User: The target is a STAS/SEC14 domain-containing protein from Alphaproteobacteria.

Target sequence: MPLFWTLDHQERLLTAAAVGDVTRHDSDTFLDALEAAGVDAMAYRKLFDGSRGYTAMTANDLLALGVRIRGFHAQGPMGPLAVVTPPGQGDLVARILGVLAAADRPMRMFREIAPARRWIAAQAKVSISDHAGST

Starting minibinder: GYKYKLTREEVKFQAEFLAKILKDIVNLVKEDPKENGVKLKGIKLAFKDNIEGIKKSVKEYGIILSKKEKKDLKKMKRLDKEINSLN

Predicted starting complex, target first:
């Protein structure tokens, strides 16, 4: 499986990594799992390490995934996102994440994992109960 | 929903980054309007939200934009009008 991820509930951090060719099916499977993990997990800080990944998905596939991820914003707050991109694929991945990121959350693109880890570690841990209590 | 304020560094990054990405998205929609037409509602909302998020943060933090950053924001607004004219 070229996409794998873990949830650290104590740190409220989702860490994902792409290794090899990420297909539309791989991406949909990951998004299905995120959606099943619930609204609270969508508020976690997210570190996506794509440094060892690539994709043969079409631009239309990537737009469809971006629109799907945009739909998650309607379900609740989306946590900050750090993305590490490979040199040869950075612009295409950035197209998808650019559609998503600036809408309702901090987002930053990185070429290397170490600065991405530092940046995401500095982001606030947002609890869904804090937002529910304010409505 | 949850709304957050961008830092100055995030505003600068997103102004450059989004202008490029929004152009690419407009081009992709124009290349295959039948395939991408069903996605237009989500795309139009994303354009609006991204542009308004940057503008709100600039105003709230009193950020003084560089000449390049101002040009990038104008480009994003032009692309927003263009994507809204598609269907």
């Amino acid at each position: 499986m070229p996409l794998f991820w873990t949830l650290d509930h104590q740190e409220r951090l989702l860490t994902a990594a792409a290794v090899g060719d990420v297909t539309r099916h791989d991406s949909d499977t990951f998004l299905d799992a995120l959606e099943a993990a619930g609204v609270d997990a969508m508020a976690y800080r997210k570190l996506f390490d794509g440094s060892r990944g690539y994709t043969a998905m079409t631009a239309n596939d990537l737009l469809a995934l971006g629109v799907r991820i945009r739909g998650f914003h309607a379900q609740g707050p989306m946590g900050p996102l750090a993305v590490v991109t490979p040199p040869g694929q950075g612009d295409l991945v950035a197209r998808i994440l650019g559609v998503l990121a600036a809408a309702d959350r901090p987002m930053r693109m990185f070429r290397e994992i170490a600065p991405a880890r530092r940046w995401i570690a500095a982001q606030a841990k947002v609890s869904i109960s804090d937002h529910a209590g304010s409505t | 929903g949850y709304k957050y304020k961008l830092t100055r560094e995030e505003v600068k990054f997103q102004a450059e980054f989004l202008a490029k990405i929004l152009k690419d998205i407009v081009n992709l929609v124009k290349e295959d309007p039948k395939e991408n037409g069903v996605k237009l509602k989500g795309i139009k909302l994303a354009f609006k939200d991204n542009i308004e998020g940057i503008k709100k943060s600039v105003k709230e933090y009193g950020i003084i934009l560089s000449k390049k950053e101002k040009k990038d924001l104008k480009k994003m607004k032009r692309l927003d009008k263009e994507i809204n004219s598609l269907n």

All structures and binding effects here are predictions, so experiments might show something different.

The first candidate is Q14I, in the binder's first helix. What happens?

Reply: Gln14 has no assignable contacts, because the starting binder cannot be placed reliably on the target. The edit is predicted to be damaging. Placement stays uncertain, so contacts cannot explain why, and the start remains the parent sequence.

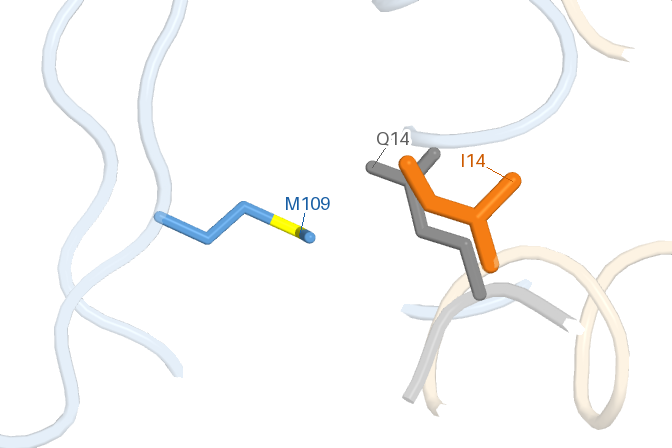
Q14I near target Met109, with the old binder overlaid on the new pose, the old side chain gray, the new one orange and target residues blue. These views use one predicted model apiece and draw its polar contacts as dashes; the text counts only contacts that most of the models share.

User: What about Y4H, in the opening loop?

Reply: Tyr4's partners are likewise unknown. Computed binding goes down, and the edit is dropped, with no dependable structure to suggest a cause.

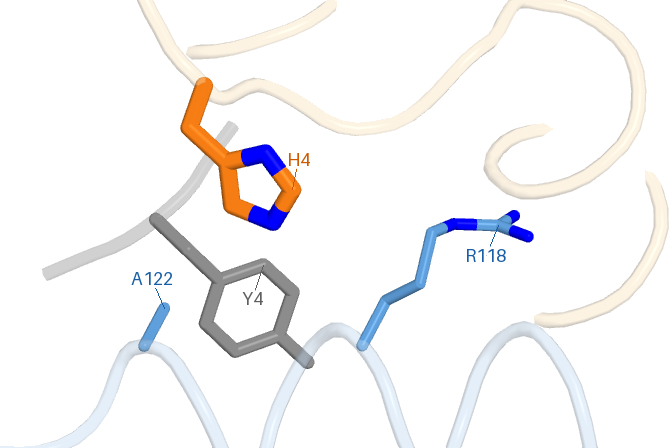
Y4H with target Arg118 and Ala122, the old binder overlaid on the new pose.

User: And N50T, in the second helix?

Reply: Asn50 has no trustworthy contacts either. The modelled interaction gets weaker, for reasons the unsettled pose cannot reveal. Asparagine stays.

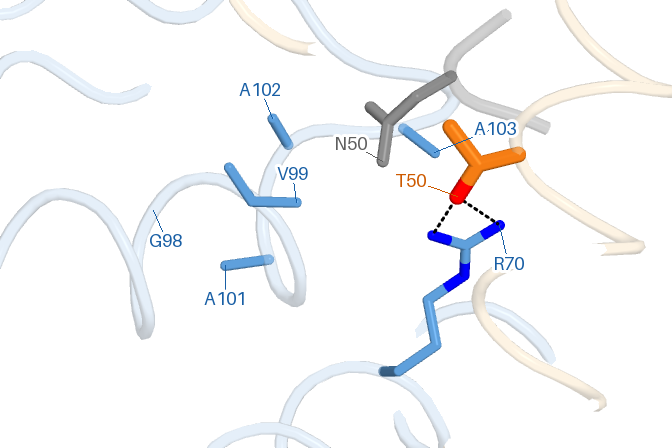
N50T with target Arg70, Val99 and Ala103.

User: How does K56R fare, further along that helix?

Reply: What Lys56 touches is unclear. The edit is predicted to be advantageous and enters the parent sequence. The binder now has a defined pose, with Arg56 forming a salt bridge to target Asp104. Arginine's broad guanidinium group pairs well with carboxylates and may help anchor the helix.

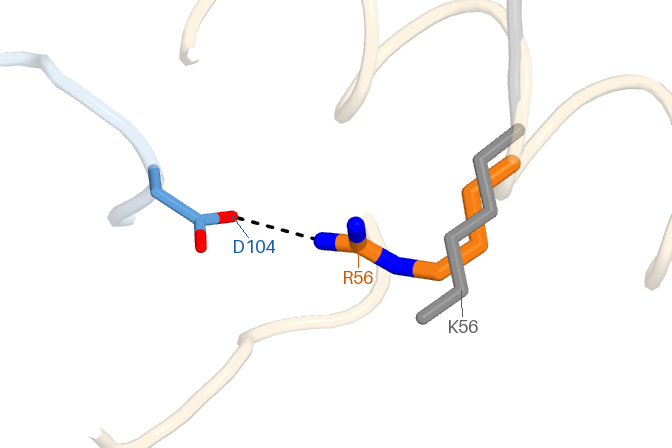
K56R with target Asp104.

User: What does E9R do in the first helix?

Reply: Glu9 has no consistent target partner. Computed binding holds about level, and the edit is not kept. Arg9 sits near the similarly charged target Arg108, and binder Lys39 and Asp49 lose contact with target Val67 and Ala103, respectively, apparently at little cost.

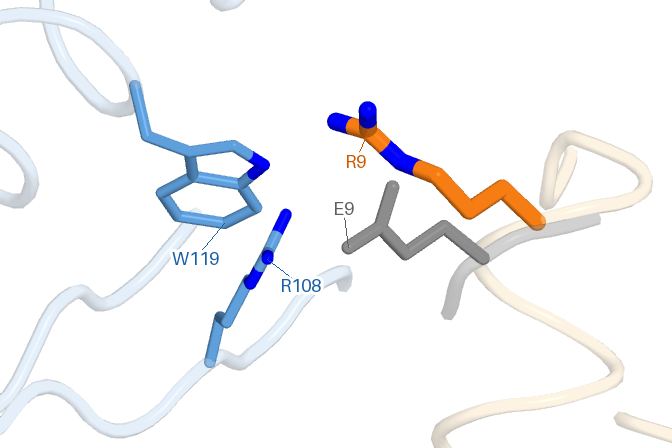
E9R with target Arg108 and Trp119.

User: And I21V, in the same helix?

Reply: Ile21 rests against target Arg95, Ile96 and Val99. Valine is predicted to be tolerated, leaving the parent sequence unchanged. It gives up Ile96 but retains the other partners, and some distant contacts fade. Isoleucine's extra carbon seems dispensable.

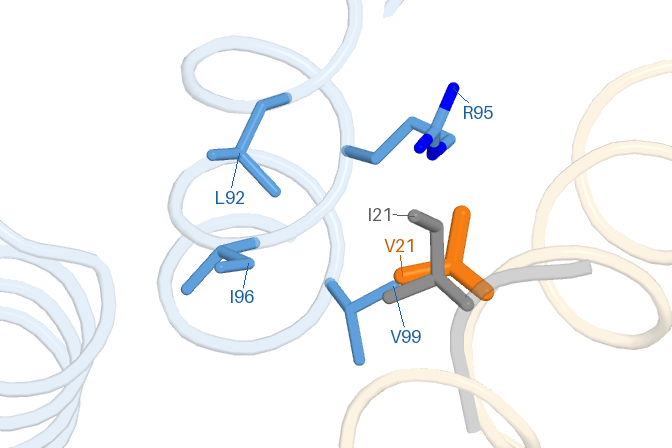
I21V with target Arg95, Ile96 and Val99.

User: What about I25W/A46L, with an edit in each helix?

Reply: Ile25 touches target Leu63 and Val99, while Ala46 meets target Arg70 and Leu100. The modelled interaction gets far weaker, so neither edit is kept. The binder no longer docks convincingly. Larger side chains may overcrowd the interface, but this candidate cannot separate their effects.

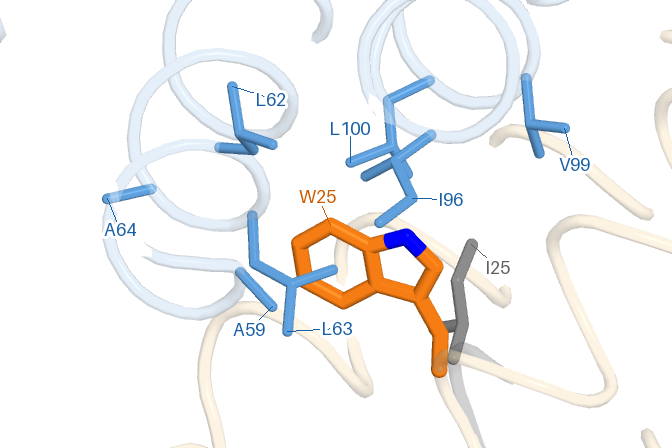
I25W with target Leu63, Ile96, Val99 and Leu100, the variant overlaid on the earlier pose.

User: What follows from G42D, in the second helix?

Reply: Gly42 only grazes target Val67 and Arg70. Computed binding goes down sharply, and glycine stays. The pose becomes unreliable, perhaps because aspartate forces bulk and charge into a tight space beside the nonpolar Val67.

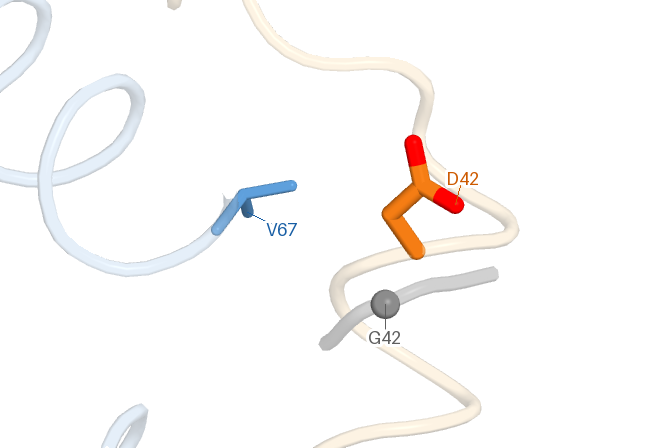
G42D with target Val67.

User: And K39H, about a turn earlier?

Reply: Lys39 hydrogen-bonds to the backbone of target Asn60 and lies against Leu63, Ala64 and Val67. Here the modelled interaction gets stronger, and the edit carries forward. His39 loses Val67 but adds a hydrogen bond to Asn60's side chain. Binder Asn36 and Ile43 also gain contact with target Leu63, though some other contacts lapse. The compact, polar ring probably suits this partly polar, partly hydrophobic patch.

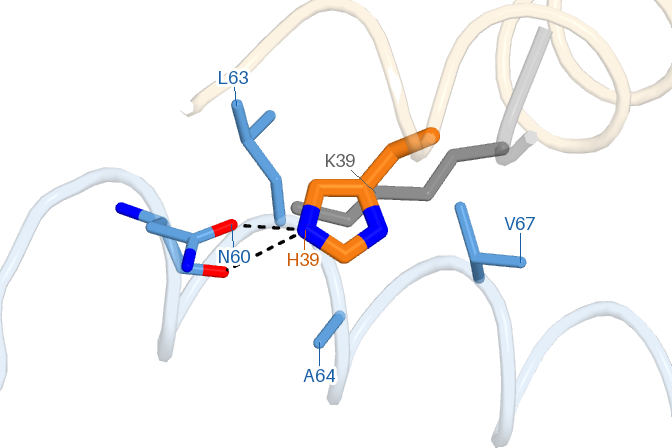
K39H with target Asn60, Leu63, Ala64 and Val67.

User: How about E10D, in the first helix?

Reply: Glu10 leans on target Pro106. Computed binding goes up, so Asp10 joins the parent sequence. It keeps that contact and adds a salt bridge to target Arg108, suggesting that the shorter side chain positions the charge better. Binder Tyr4 also reaches target Met78, and binder Ile25 regains target Val99.

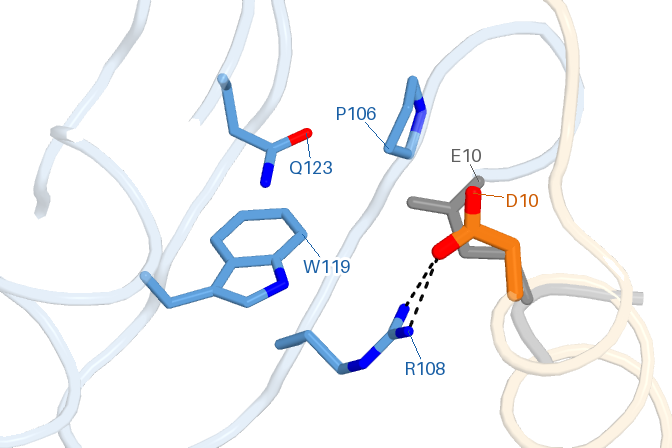
E10D with target Pro106 and Arg108.

User: What does G1M/Y2K do at the binder's tip?

Reply: Neither Gly1 nor Tyr2 holds a steady contact in this parent sequence. The modelled interaction is essentially unchanged, and the pair is left out. Met1 meets target Ile128 and Lys2 brushes target Pro77, but contacts from a potentially mobile chain end may count for little.

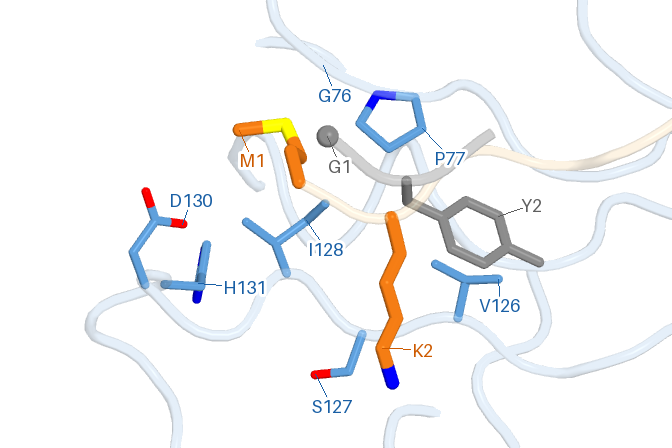
G1M/Y2K with target Pro77, Val126 and Ile128.

User: And N36I, in the second helix?

Reply: Asn36 hydrogen-bonds to the backbone of target Asn60 and touches Leu63. Isoleucine is predicted to be damaging and is set aside. It retains only Leu63. Despite gains elsewhere, binder Ile25 loses target Val99 and binder Ile43 loses target Leu63. A side chain branched so near the backbone may fit too poorly to repay the lost hydrogen bond.

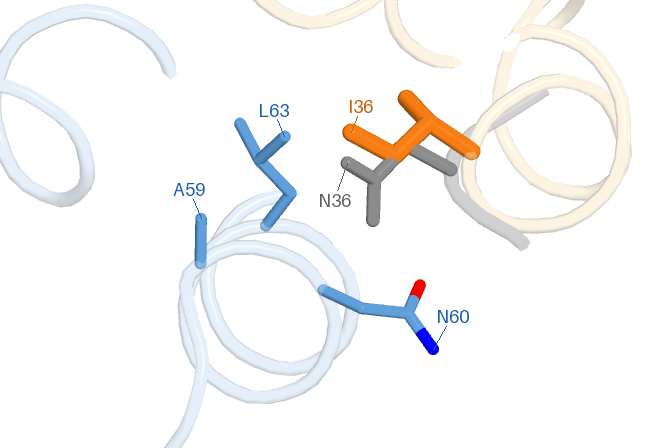
N36I with target Ala59, Asn60 and Leu63.

User: Back in the first helix, what about I21G?

Reply: Ile21 now contacts target Arg95 and Val99. With glycine, computed binding goes up, and the edit is adopted. Gly21 hardly reaches either residue, but binder Leu22 gains target Val99 and binder Leu28 gains target Ile96. Removing the side chain may let its neighbours settle closer, in a way the small trim to valine does not.

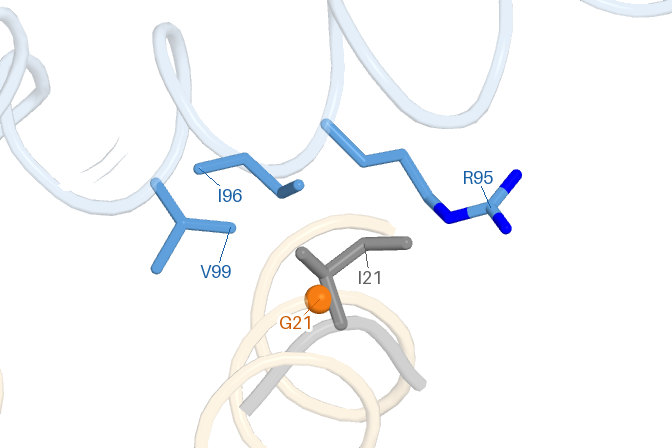
I21G with target Arg95, Ile96 and Val99.

User: How does F13I fare in that helix?

Reply: Phe13 lies across target Met107, Arg108 and Met109, on a strand. The edit is predicted to be tolerated without clear benefit, so phenylalanine stays. Ile13 touches only Arg108, and the contacts do not explain why this costs so little.

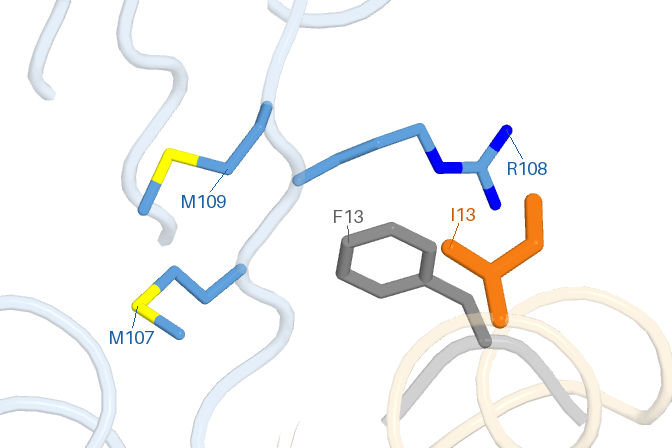
F13I with target Met107, Arg108 and Met109.

User: And D10P, nearby?

Reply: Asp10 makes the salt bridge with target Arg108. The modelled interaction gets weaker, so aspartate is retained. Pro10 just skims target Trp119. Binder Glu9 takes over the bridge, but binder Phe13 and Gln14 lose their hold on target Met107. Proline, lacking a backbone NH, may distort this stretch of helix.

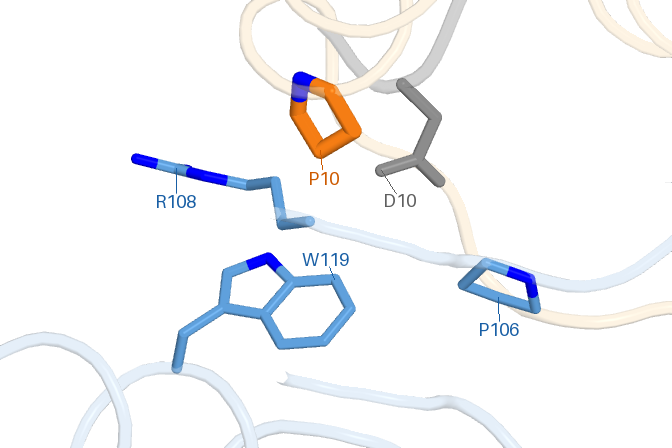
D10P with target Pro106, Arg108 and Trp119.

User: What happens with A46W, in the second helix?

Reply: Ala46 sits against target Arg70 and Leu100. Computed binding goes down, and the parent sequence stands. Trp46 keeps both partners and hydrogen-bonds to the backbone of target Val99. However, binder Leu22 and Asn50 lose Val99, and binder Asp49 loses its packing against Arg70. The large ring probably displaces useful neighbours.

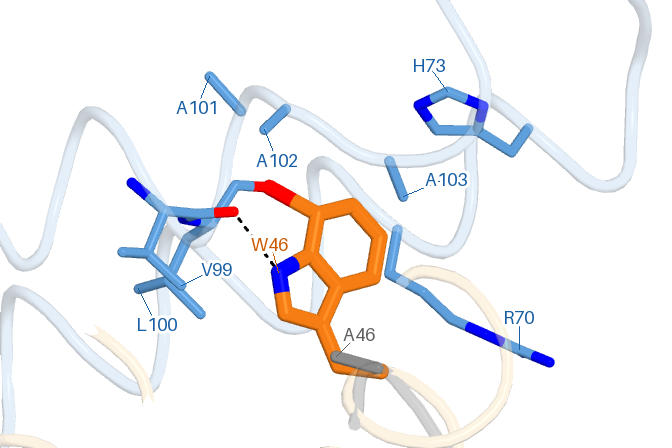
A46W with target Arg70, Val99 and Leu100.

User: What about L22Q/N36L, spanning both helices?

Reply: Leu22 touches target Val99, while Asn36 bonds to the backbone of target Asn60 and meets Leu63. Together the edits are predicted to be advantageous, and both are kept. Gln22 still contacts Val99, and Leu36 trades the hydrogen bond for packing across target Ala59, Asn60 and Leu63. Binder Ile25 gains target Ile96, and target Val99 gains binder Phe47 while losing binder Phe17. Leucine may cover this patch better than isoleucine does, though neither edit can take the credit alone.

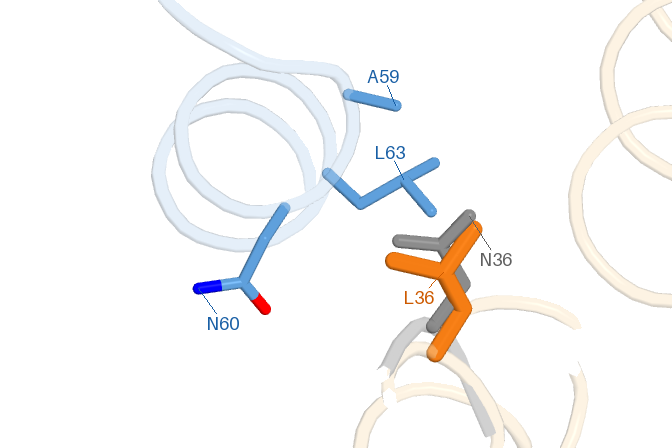
N36L with target Ala59, Asn60 and Leu63.

User: Which candidate is best overall?

Reply: The one carrying E10D/I21G/L22Q/N36L/K39H/K56R. Its modelled interaction is far stronger than the start's, and its interface is confidently predicted.

Final sequence: GYKYKLTREDVKFQAEFLAKGQKDIVNLVKEDPKELGVHLKGIKLAFKDNIEGIKRSVKEYGIILSKKEKKDLKKMKRLDKEINSLN

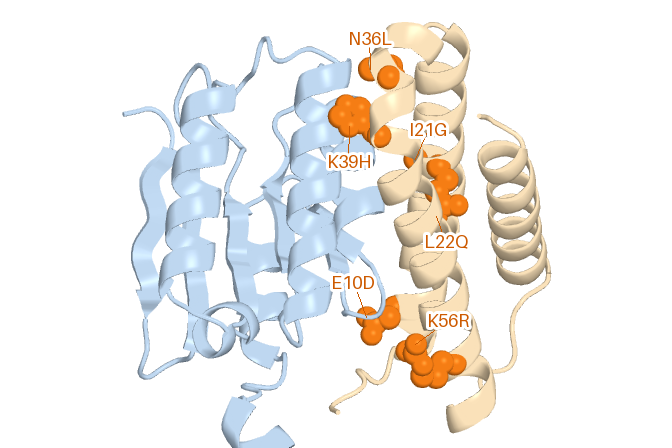
The final complex, with the target pale blue, the binder pale orange and side chains that differ from the start as orange spheres.

User: What does this target want from a binder?

Reply: The predictions favor a close hydrophobic fit over target Leu63, Ile96, Val99 and Leu100, supplied by binder Ile25, Leu28, Leu36, Ile43 and Phe47. Leu36 is supported only in combination with Gln22. Small residues appear to permit that fit, with glycine at binder positions 21 and 42 and alanine at 46.

Around this core, they favor well-placed polar partners: binder Asp10 for target Arg108, binder Arg56 for target Asp104 and binder His39 for target Asn60. The final model also pairs binder Asp24 and Asp49 with target Arg95 and Arg70, respectively, though no candidate tests them. Binder Tyr4, Gln14 and Asn50 hydrogen-bond to the target's backbone and look worth preserving.

The predictions argue against aspartate at binder position 42, tryptophan at 46, enlarging 25 and 46 together, isoleucine at 36 and proline at 10.